# Designing a minibinder for a GntR C-terminal domain-containing protein

The target is a GntR C-terminal domain-containing protein from Alphaproteobacteria.

Target sequence: MRARIILEPPISAVAAVSAGSQDVALLRELALRSREATDWAEYEAADDAFHKALAAVTGNHLLMAVLGMLSTVRGRAQWQRGHDAAFSKARKREYALRQGDVHLAIVDAVANKNGVLASETMRQHLAYIDHLFSA

Starting binder sequence: SPLTAAERIRALNRGAERQDRRLLRRKRRAGDPQAARAVRDLRRAVRRLYRYLSEILDRRRAAGGDSSFEAVLAEA

Structure prediction before any mutation:
Amino acid sequence: MRARIILEPPISAVAAVSAGSQDVALLRELALRSREATDWAEYEAADDAFHKALAAVTGNHLLMAVLGMLSTVRGRAQWQRGHDAAFSKARKREYALRQGDVHLAIVDAVANKNGVLASETMRQHLAYIDHLFSA
Amino acid sequence: SPLTAAERIRALNRGAERQDRRLLRRKRRAGDPQAARAVRDLRRAVRRLYRYLSEILDRRRAAGGDSSFEAVLAEA
């Protein structure tokens, strides 16, 4: 989590000052897809795609590669935790709805060219996830 | 042939730093101080990540544990 907390809030700020309308449309589609997910694999794929798409807006393709590598390693660990949580569909749906709403808030900040809000919303998002899944 | 964890961390840092410098130059030319700040903060974040990954690698090597790139990233 710490690598993402270091990197993704500044990525969100740069995305907000760089994004075009097609970028915003893709980010919104991915945020909605993560929000509407009904199983863990669907949610993880949409969430991963959202964060990679956000990095791609910066035009820094090495940041996409870094996030991809972090996502691959994290997916293995979360896959094990997700396996244990797979027996609570209500909890998964509530989580997807909550995280999808936060993704939409980040998209709105990006669409409004508000780099500070995009960064702060992402920071709060990742801090919440870190707190929720830390022992 | 696979790269070592140290080589991969170094390559990521150099490539990201080069691209961040290019972005900063572009945003400064546009005269947008908010954009310039955002790019500068991202550049600082990349440097912090490089130091953090290097620190994890050094600790794992000193402990004699798994110091693969995958293990470093999993801790990060």
């Amino acid at each position: 989590m710490r690598a993402r907390i270091i990197l993704e809030p500044p990525i969100s700020a740069v995305a907000a000052v760089s994004a075009g309308s097609q970028d915003v449309a893709l980010l919104r589609e991915l945020a909605l897809r993560s929000r509407e997910a009904t199983d863990w694999a669907e949610y993880e794929a949409a969430d991963d795609a959202f964060h990679k798409a956000l990095a791609a807006v910066t035009g820094n393709h090495l940041l996409m590669a870094v996030l991809g590598m972090l996502s691959t390693v994290r997916g293995r660990a979360q896959w094990q935790r997700g396996h244990d949580a797979a027996f609570s569909k209500a909890r998964k749906r509530e989580y997807a709805l909550r995280q999808g709403d936060v993704h939409l808030a980040i998209v709105d900040a990006v669409a409004n060219k508000n780099g500070v809000l995009a960064s702060e919303t992402m920071r709060q998002h990742l801090a919440y996830i870190d707190h929720l899944f830390s022992a | 042939s696979p790269l070592t964890a140290a080589e991969r961390i170094r390559a990521l840092n150099r490539g990201a730093e080069r691209q961040d410098r290019r972005l900063l130059r572009r945003k400064r030319r546009a005269g947008d101080p908010q954009a310039a700040r955002a790019v500068r903060d991202l550049r600082r974040a990349v440097r912090r990540l490089y130091r953090y990954l290097s620190e994890i690698l050094d600790r794992r090597r000193a402990a004699g544990g798994d110091s693969s790139f995958e293990a470093v990233l999993a801790e990060a």

All structures and binding effects here are predicted by computation, not measured in a laboratory.

## The binder's first two helices

The first variant changes the binder's alanine 11 to leucine and alanine 30 to serine, two first-helix positions with no steady target contact. Is that a gain, a loss or neutral for binding? Neutral, by prediction. Neither new side chain engages the target, so the starting design remains the running best.

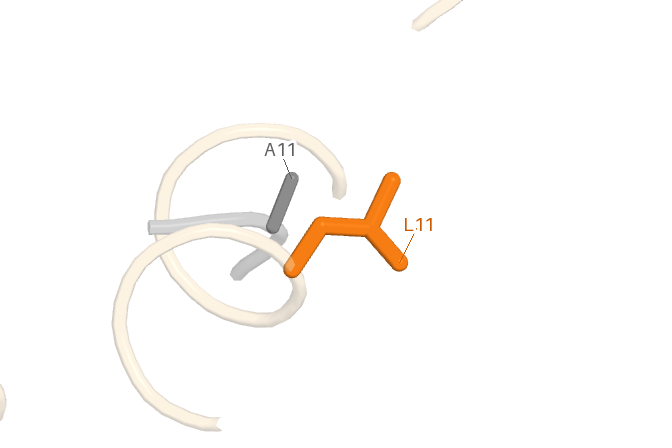
Alanine 11 to leucine, with the old side chain gray and the new one orange; target residues, blue in these close-ups, are too distant to appear here. Here and below, any dashes link polar atoms that lie close in one sampled model; some don't hold up in repeat predictions, and the text doesn't count them.

In the second helix, Ala38 rests on the target's Ala13 and Val14, while Ser54 has no steady contact. How would binding shift with alanine 38 to isoleucine and serine 54 to asparagine? It would probably not shift. Ile38 also reaches the target's Val17 and Asn54 stays uninvolved, so there seems to be room here but no reward for filling it. Neither swap is kept.

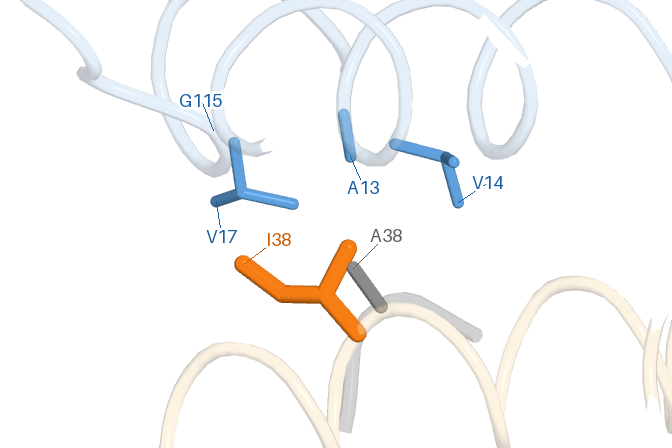
Alanine 38 to isoleucine, beside the target's Ala13, Val14, Val17 and Gly115.

The binder's Arg14 makes no lasting contact either. Would you call arginine 14 to glutamate a gain or a loss? Seemingly neither: the prediction is a wash, and the swap is dropped. Glu14 also stays clear of the target, which probably explains why reversing the charge matters so little.

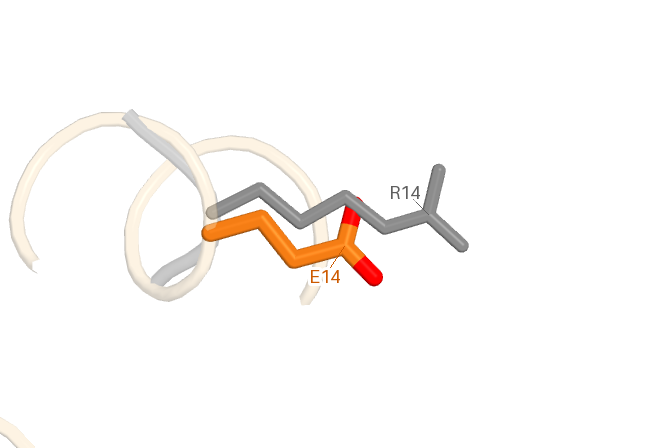
Arginine 14 to glutamate, with no target residue near enough to draw.

## Around the binder's third helix and tail

The binder's Arg48 lies against the target's Ile6, near the like-charged Arg2, and its Leu73 sits on the target's Met69, Leu70 and Val73. Are arginine 48 to serine and leucine 73 to phenylalanine together a gain, a loss or neutral? Neutral, as modelled, and neither is kept. Ser48 removes the charge pairing but only grazes Ile6, while Phe73 gives up Val73. Small benefits and costs may cancel.

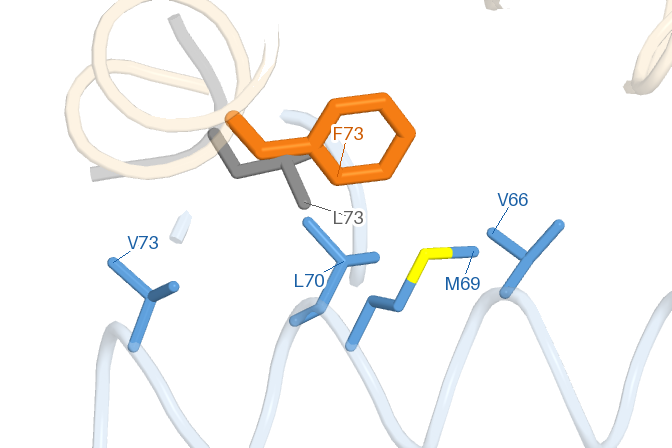
Leucine 73 to phenylalanine, among the target's Val66, Met69, Leu70 and Val73.

The binder ends at Ala76, whose backbone hydrogen-bonds to that of the target's Met1. How would binding respond to alanine 76 to leucine, again with leucine 73 to phenylalanine? It is predicted to weaken, so the running best stands. Leu76 keeps the bond and adds the target's Ala3 and Leu70, while Phe73 trades Val73 for Val66. Phe73 was tolerated with a different partner, which casts some suspicion on the bulkier tail.

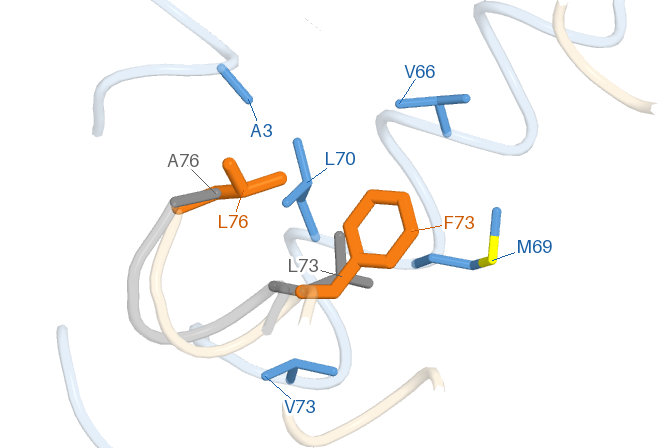
Alanine 76 to leucine and leucine 73 to phenylalanine, with the target's Ala3, Val66, Met69, Leu70 and Val73.

The binder's Gln19 leans on the target's Asn60 and hydrogen-bonds to the His61 backbone. Is glutamine 19 to arginine, with alanine 76 to isoleucine at the tail, a gain or a loss? A large predicted loss, and both are discarded. Arg19 leaves Asn60 to bond with Gly59 and His61. Ile76 keeps Met1, touches Ala3 and forms a backbone bond to the target's Arg74. The binder's Ala45 slips off the target's Pro10, hinting at a disturbed fit, though either swap could be responsible.

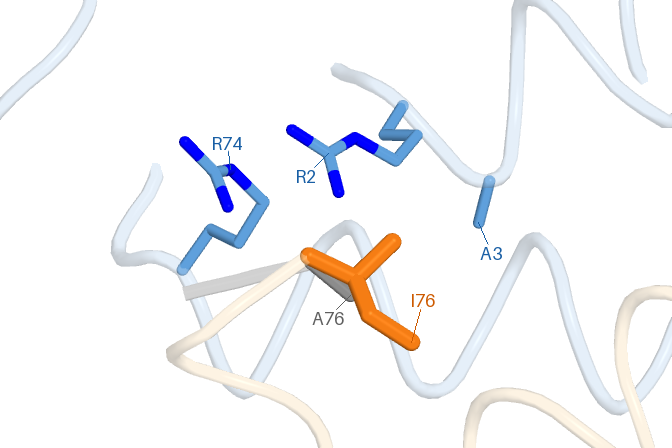
Alanine 76 to isoleucine, near the target's Arg2, Ala3 and Arg74.

## The second helix and its surroundings

The binder's Leu49 touches the target's Ala3 and Leu7, while its Ala11 has no steady partner. Do leucine 49 to phenylalanine and alanine 11 to arginine make a gain, a loss or no difference? A predicted gain, and this variant becomes the running best. Phe49 keeps both contacts and extends to the target's Val66, whereas Arg11 stays uninvolved. A larger ring bridging two hydrophobic target helices is the likely reason, although neither swap is tested alone.

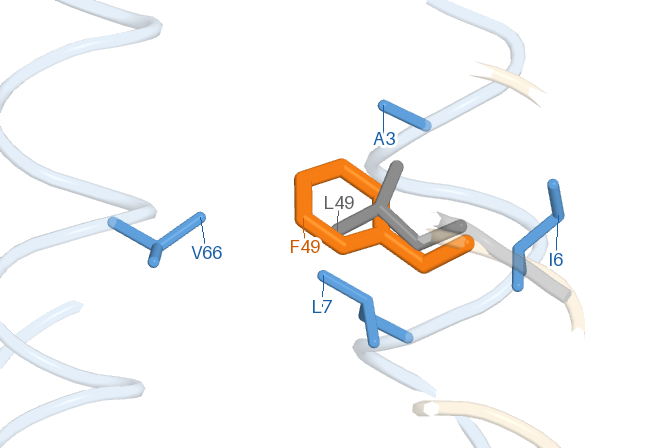
Leucine 49 to phenylalanine, facing the target's Ala3, Ile6, Leu7 and Val66.

The binder's Gln19 still holds the target's Asn60 and His61, and its Ala76 now makes backbone bonds with Met1, Ala3 and Arg74. What would glutamine 19 to serine and alanine 76 to aspartate do to binding? They are expected to weaken it, and are not kept. Ser19 scarcely reaches Asn60. Asp76 bonds to the backbone of Met1, Arg2 and Ala3 but loses Arg74. Its new bonds may not repay the cost of shielding a charge from water, or of shortening residue 19.

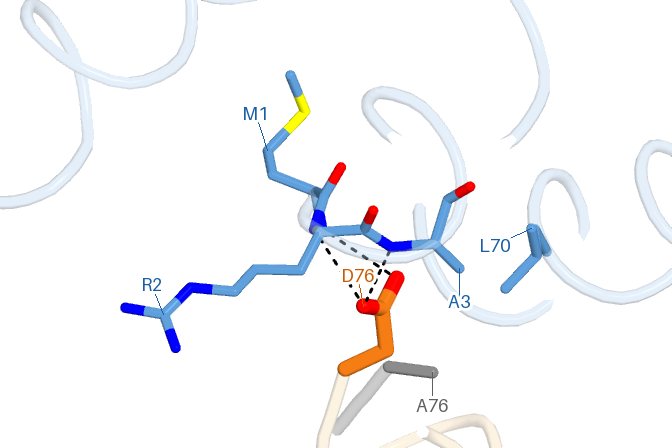
Alanine 76 to aspartate, with the target's Met1, Arg2, Ala3 and Leu70.

The binder's Ala45 sits against the target's Ile6 and Pro10, and its Tyr52 covers Arg2, Ala3 and Ile6. In your view, are alanine 45 to phenylalanine and tyrosine 52 to phenylalanine a gain or a loss? A large loss, by prediction, so both are dropped. Phe45 finds no new partner, Phe52 loses Ala3, and the tail's bond to Met1 disappears. A ring at 45 may wedge the helices apart, but the missing tyrosine hydroxyl could also matter.

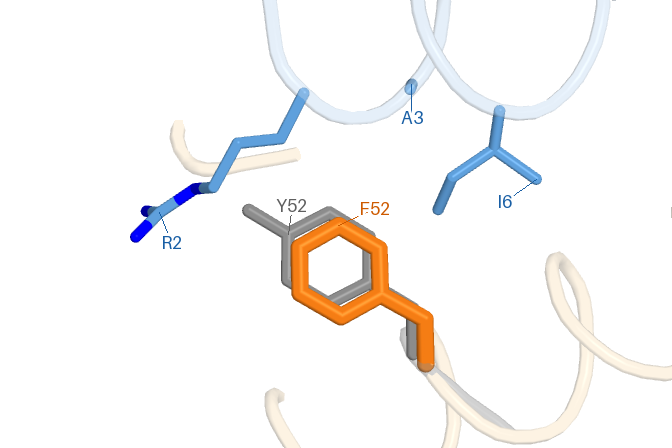
Tyrosine 52 to phenylalanine, beside the target's Arg2, Ala3 and Ile6.

The binder's Val39 touches the target's Val14, and its Phe49 spans Ala3, Leu7 and Val66. Where do valine 39 to proline and phenylalanine 49 to alanine fall: gain, loss or neutral? A large modelled loss, leaving the running best unchanged. Pro39 only brushes Val14, and Ala49 retains just Leu7. Proline tends to disrupt a helix and alanine probably leaves a cavity, so both could contribute.

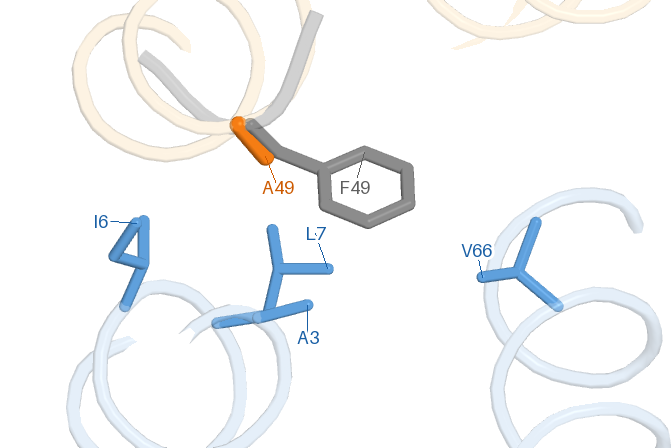
Phenylalanine 49 to alanine, facing the target's Ala3, Ile6, Leu7 and Val66.

## Near the target's Arg2 and Met69

The binder's Tyr52 lies over the target's Arg2, Ala3 and Ile6, and its Leu73 over Met69, Leu70 and Val73. How would binding move with tyrosine 52 to leucine and leucine 73 to arginine? It would likely weaken, according to the prediction, and neither is adopted. Leu52 holds only Arg2, and Arg73 only Met69. Leucine lacks a ring's broad face, and a charge is probably ill suited to the nonpolar patch around Leu70.

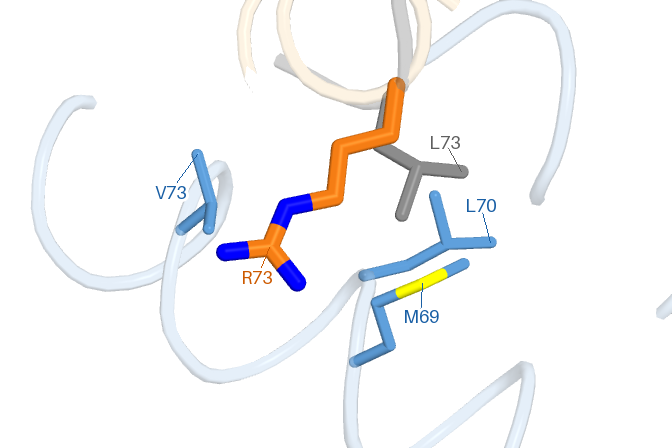
Leucine 73 to arginine, with the target's Met69, Leu70 and Val73.

Would you judge tyrosine 52 to histidine, alone at that same site, a gain or a loss? Apparently a wash in the prediction, so tyrosine stays. His52 loses the target's Ala3 but holds Arg2 and Ile6, suggesting that a smaller polar ring can do much the same job.

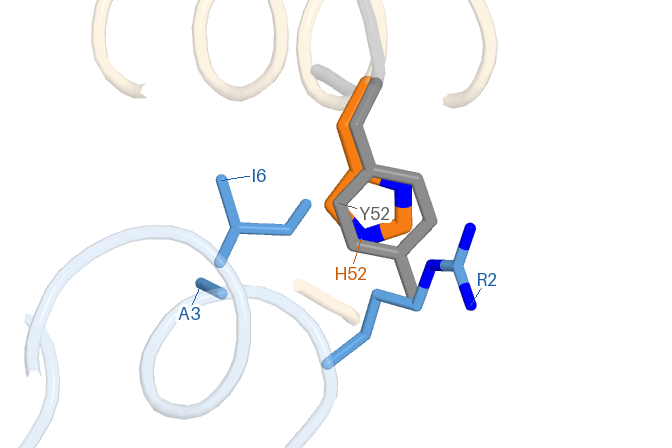
Tyrosine 52 to histidine, near the target's Arg2, Ala3 and Ile6.

Next come glutamine 19 to leucine, at the target's Asn60 and His61, and leucine 73 to glutamate, on the Met69 patch. Gain, loss or neutral? A computed loss, and both are set aside. Leu19 touches Asn60 but cannot make the side-chain bond to His61. Glu73, like arginine before it, keeps only Met69. Either charge seems a poor match there, though each arrives with a second swap.

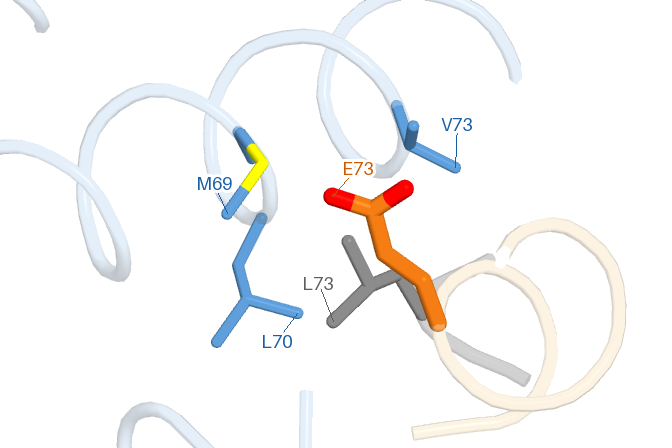
Leucine 73 to glutamate, with the target's Met69, Leu70 and Val73.

## Around the target's Pro10 and Asn60

The binder's Asp41 just skims the target's Pro10. How would binding shift with aspartate 41 to isoleucine? It is predicted to weaken, so aspartate stays. Ile41 does settle against Pro10, but elsewhere the binder's Ala16, Val39 and Leu73 lose the target's Asn60, Val14 and Leu70, respectively. The new contact may come at the price of the overall fit.

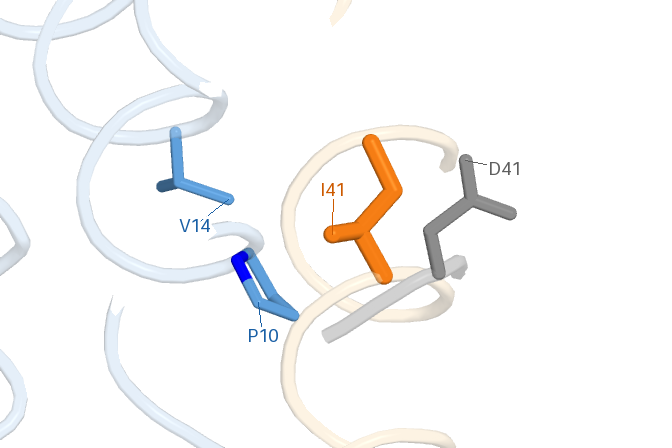
Aspartate 41 to isoleucine, beside the target's Pro10 and Val14.

The binder's Leu42 nestles among the target's Pro10, Ile11, Val14 and Leu63, while its Gln19 meets Asn60 and His61. Are leucine 42 to lysine and glutamine 19 to phenylalanine a gain or a loss? Seemingly a loss, as modelled, and neither is kept. Lys42 loses Leu63 and brings a charge into a hydrophobic pocket. Phe19 lies on Gly59 and Asn60 without the His61 bond. Either could account for the drop.

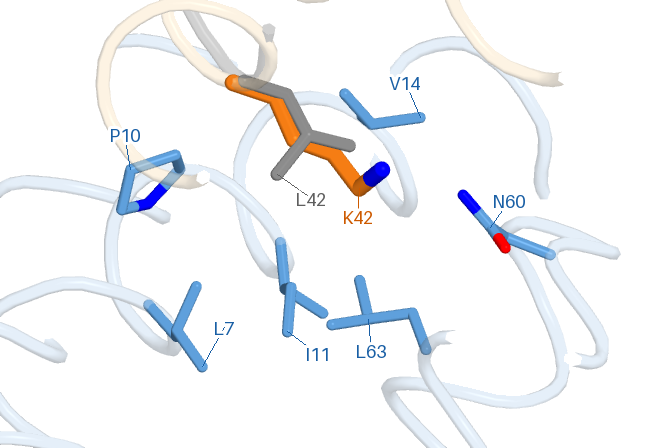
Leucine 42 to lysine, among the target's Leu7, Pro10, Ile11, Val14, Asn60 and Leu63.

The binder's Ala16 meets the target only through a backbone hydrogen bond to Asn60. Is alanine 16 to methionine a gain, a loss or neutral? A predicted gain, giving a new running best. Met16 keeps the bond and reaches the target's Leu62 and Val66. Its long, flexible side chain probably covers hydrophobic surface that alanine left open, outweighing the loss of the bond from the binder's Gln19 to His61.

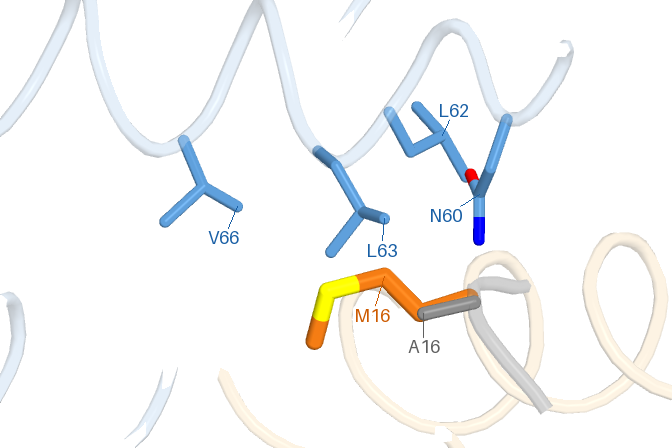
Alanine 16 to methionine, with the target's Asn60, Leu62, Leu63 and Val66.

## Along the target's N-terminal helix

The binder's Ala45 still faces the target's Ile6 and Pro10, and its Tyr52 still covers Arg2, Ala3 and Ile6. What would alanine 45 to isoleucine and tyrosine 52 to phenylalanine do to binding? It is expected to weaken sharply, so both are rejected. Phe52 keeps tyrosine's contacts, while Ile45 leaves Ile6 to lie on Leu7, Pro10 and Ile11. Crowding at 45 would explain both this result and the earlier one, but Phe52 is present each time and cannot be cleared.

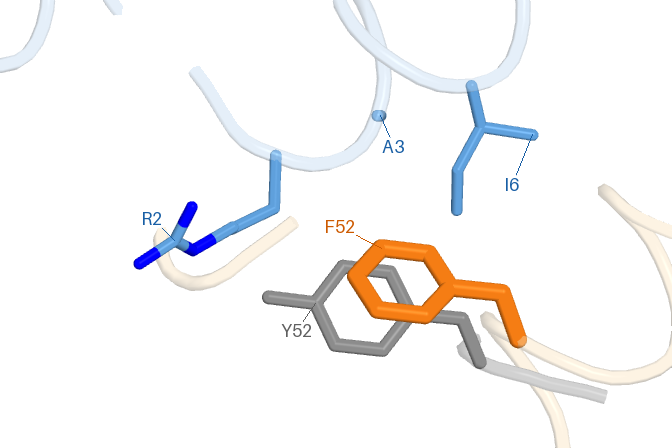
Tyrosine 52 to phenylalanine, against the target's Arg2, Ala3 and Ile6.

The binder's Val46 only grazes the target's Leu7 and Leu63. Would you call valine 46 to isoleucine, with tyrosine 52 to histidine over Arg2, Ala3 and Ile6, a gain or a loss? A gain, by prediction, and both swaps are carried forward. Ile46 rests firmly on Leu63, and His52 keeps tyrosine's partners. Since histidine alone was neutral in an earlier design, isoleucine's extra carbon closing a small gap is the likelier cause.

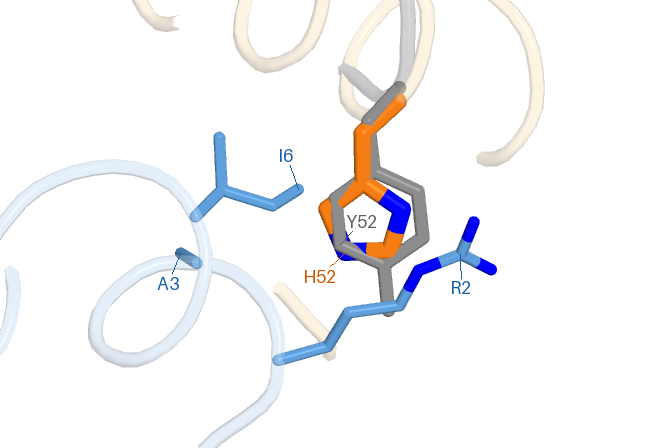
Tyrosine 52 to histidine, over the target's Arg2, Ala3 and Ile6.

## What the target wants

That variant is the best overall. It carries Arg11, Met16, Ile46, Phe49 and His52, has a confidently modelled interface, and is predicted to bind far better than the starting design.

Final binder sequence: SPLTAAERIRRLNRGMERQDRRLLRRKRRAGDPQAARAVRDLRRAIRRFYRHLSEILDRRRAAGGDSSFEAVLAEA

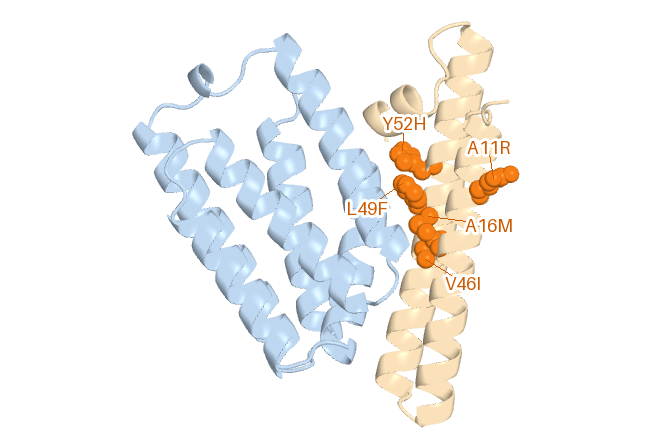
The final complex, with the target pale blue, the binder pale orange and the side chains that differ from the start as orange spheres.

The predictions favor hydrophobic side chains sized to the surface formed by the target's Ala3 to Val17 and Leu62 to Val73. On the binder, that means leucine at 42, isoleucine at 46 and phenylalanine at 49, flanked by methionine at 16 and leucine or phenylalanine at 73. Leu12 and Phe69 also support the interface but are never varied. At the edges, the predictions favor a polar ring at 52 and lean toward glutamine at 19 and alanine at 76.

They argue against replacing Asp41 with isoleucine and, less firmly because the swaps come in pairs, against bulk at 45, charge at 42 or 73, proline at 39 and a small residue at 49. Extra contacts alone are no guarantee: added bulk seems to help where it fills a gap without unseating the rest of the binder.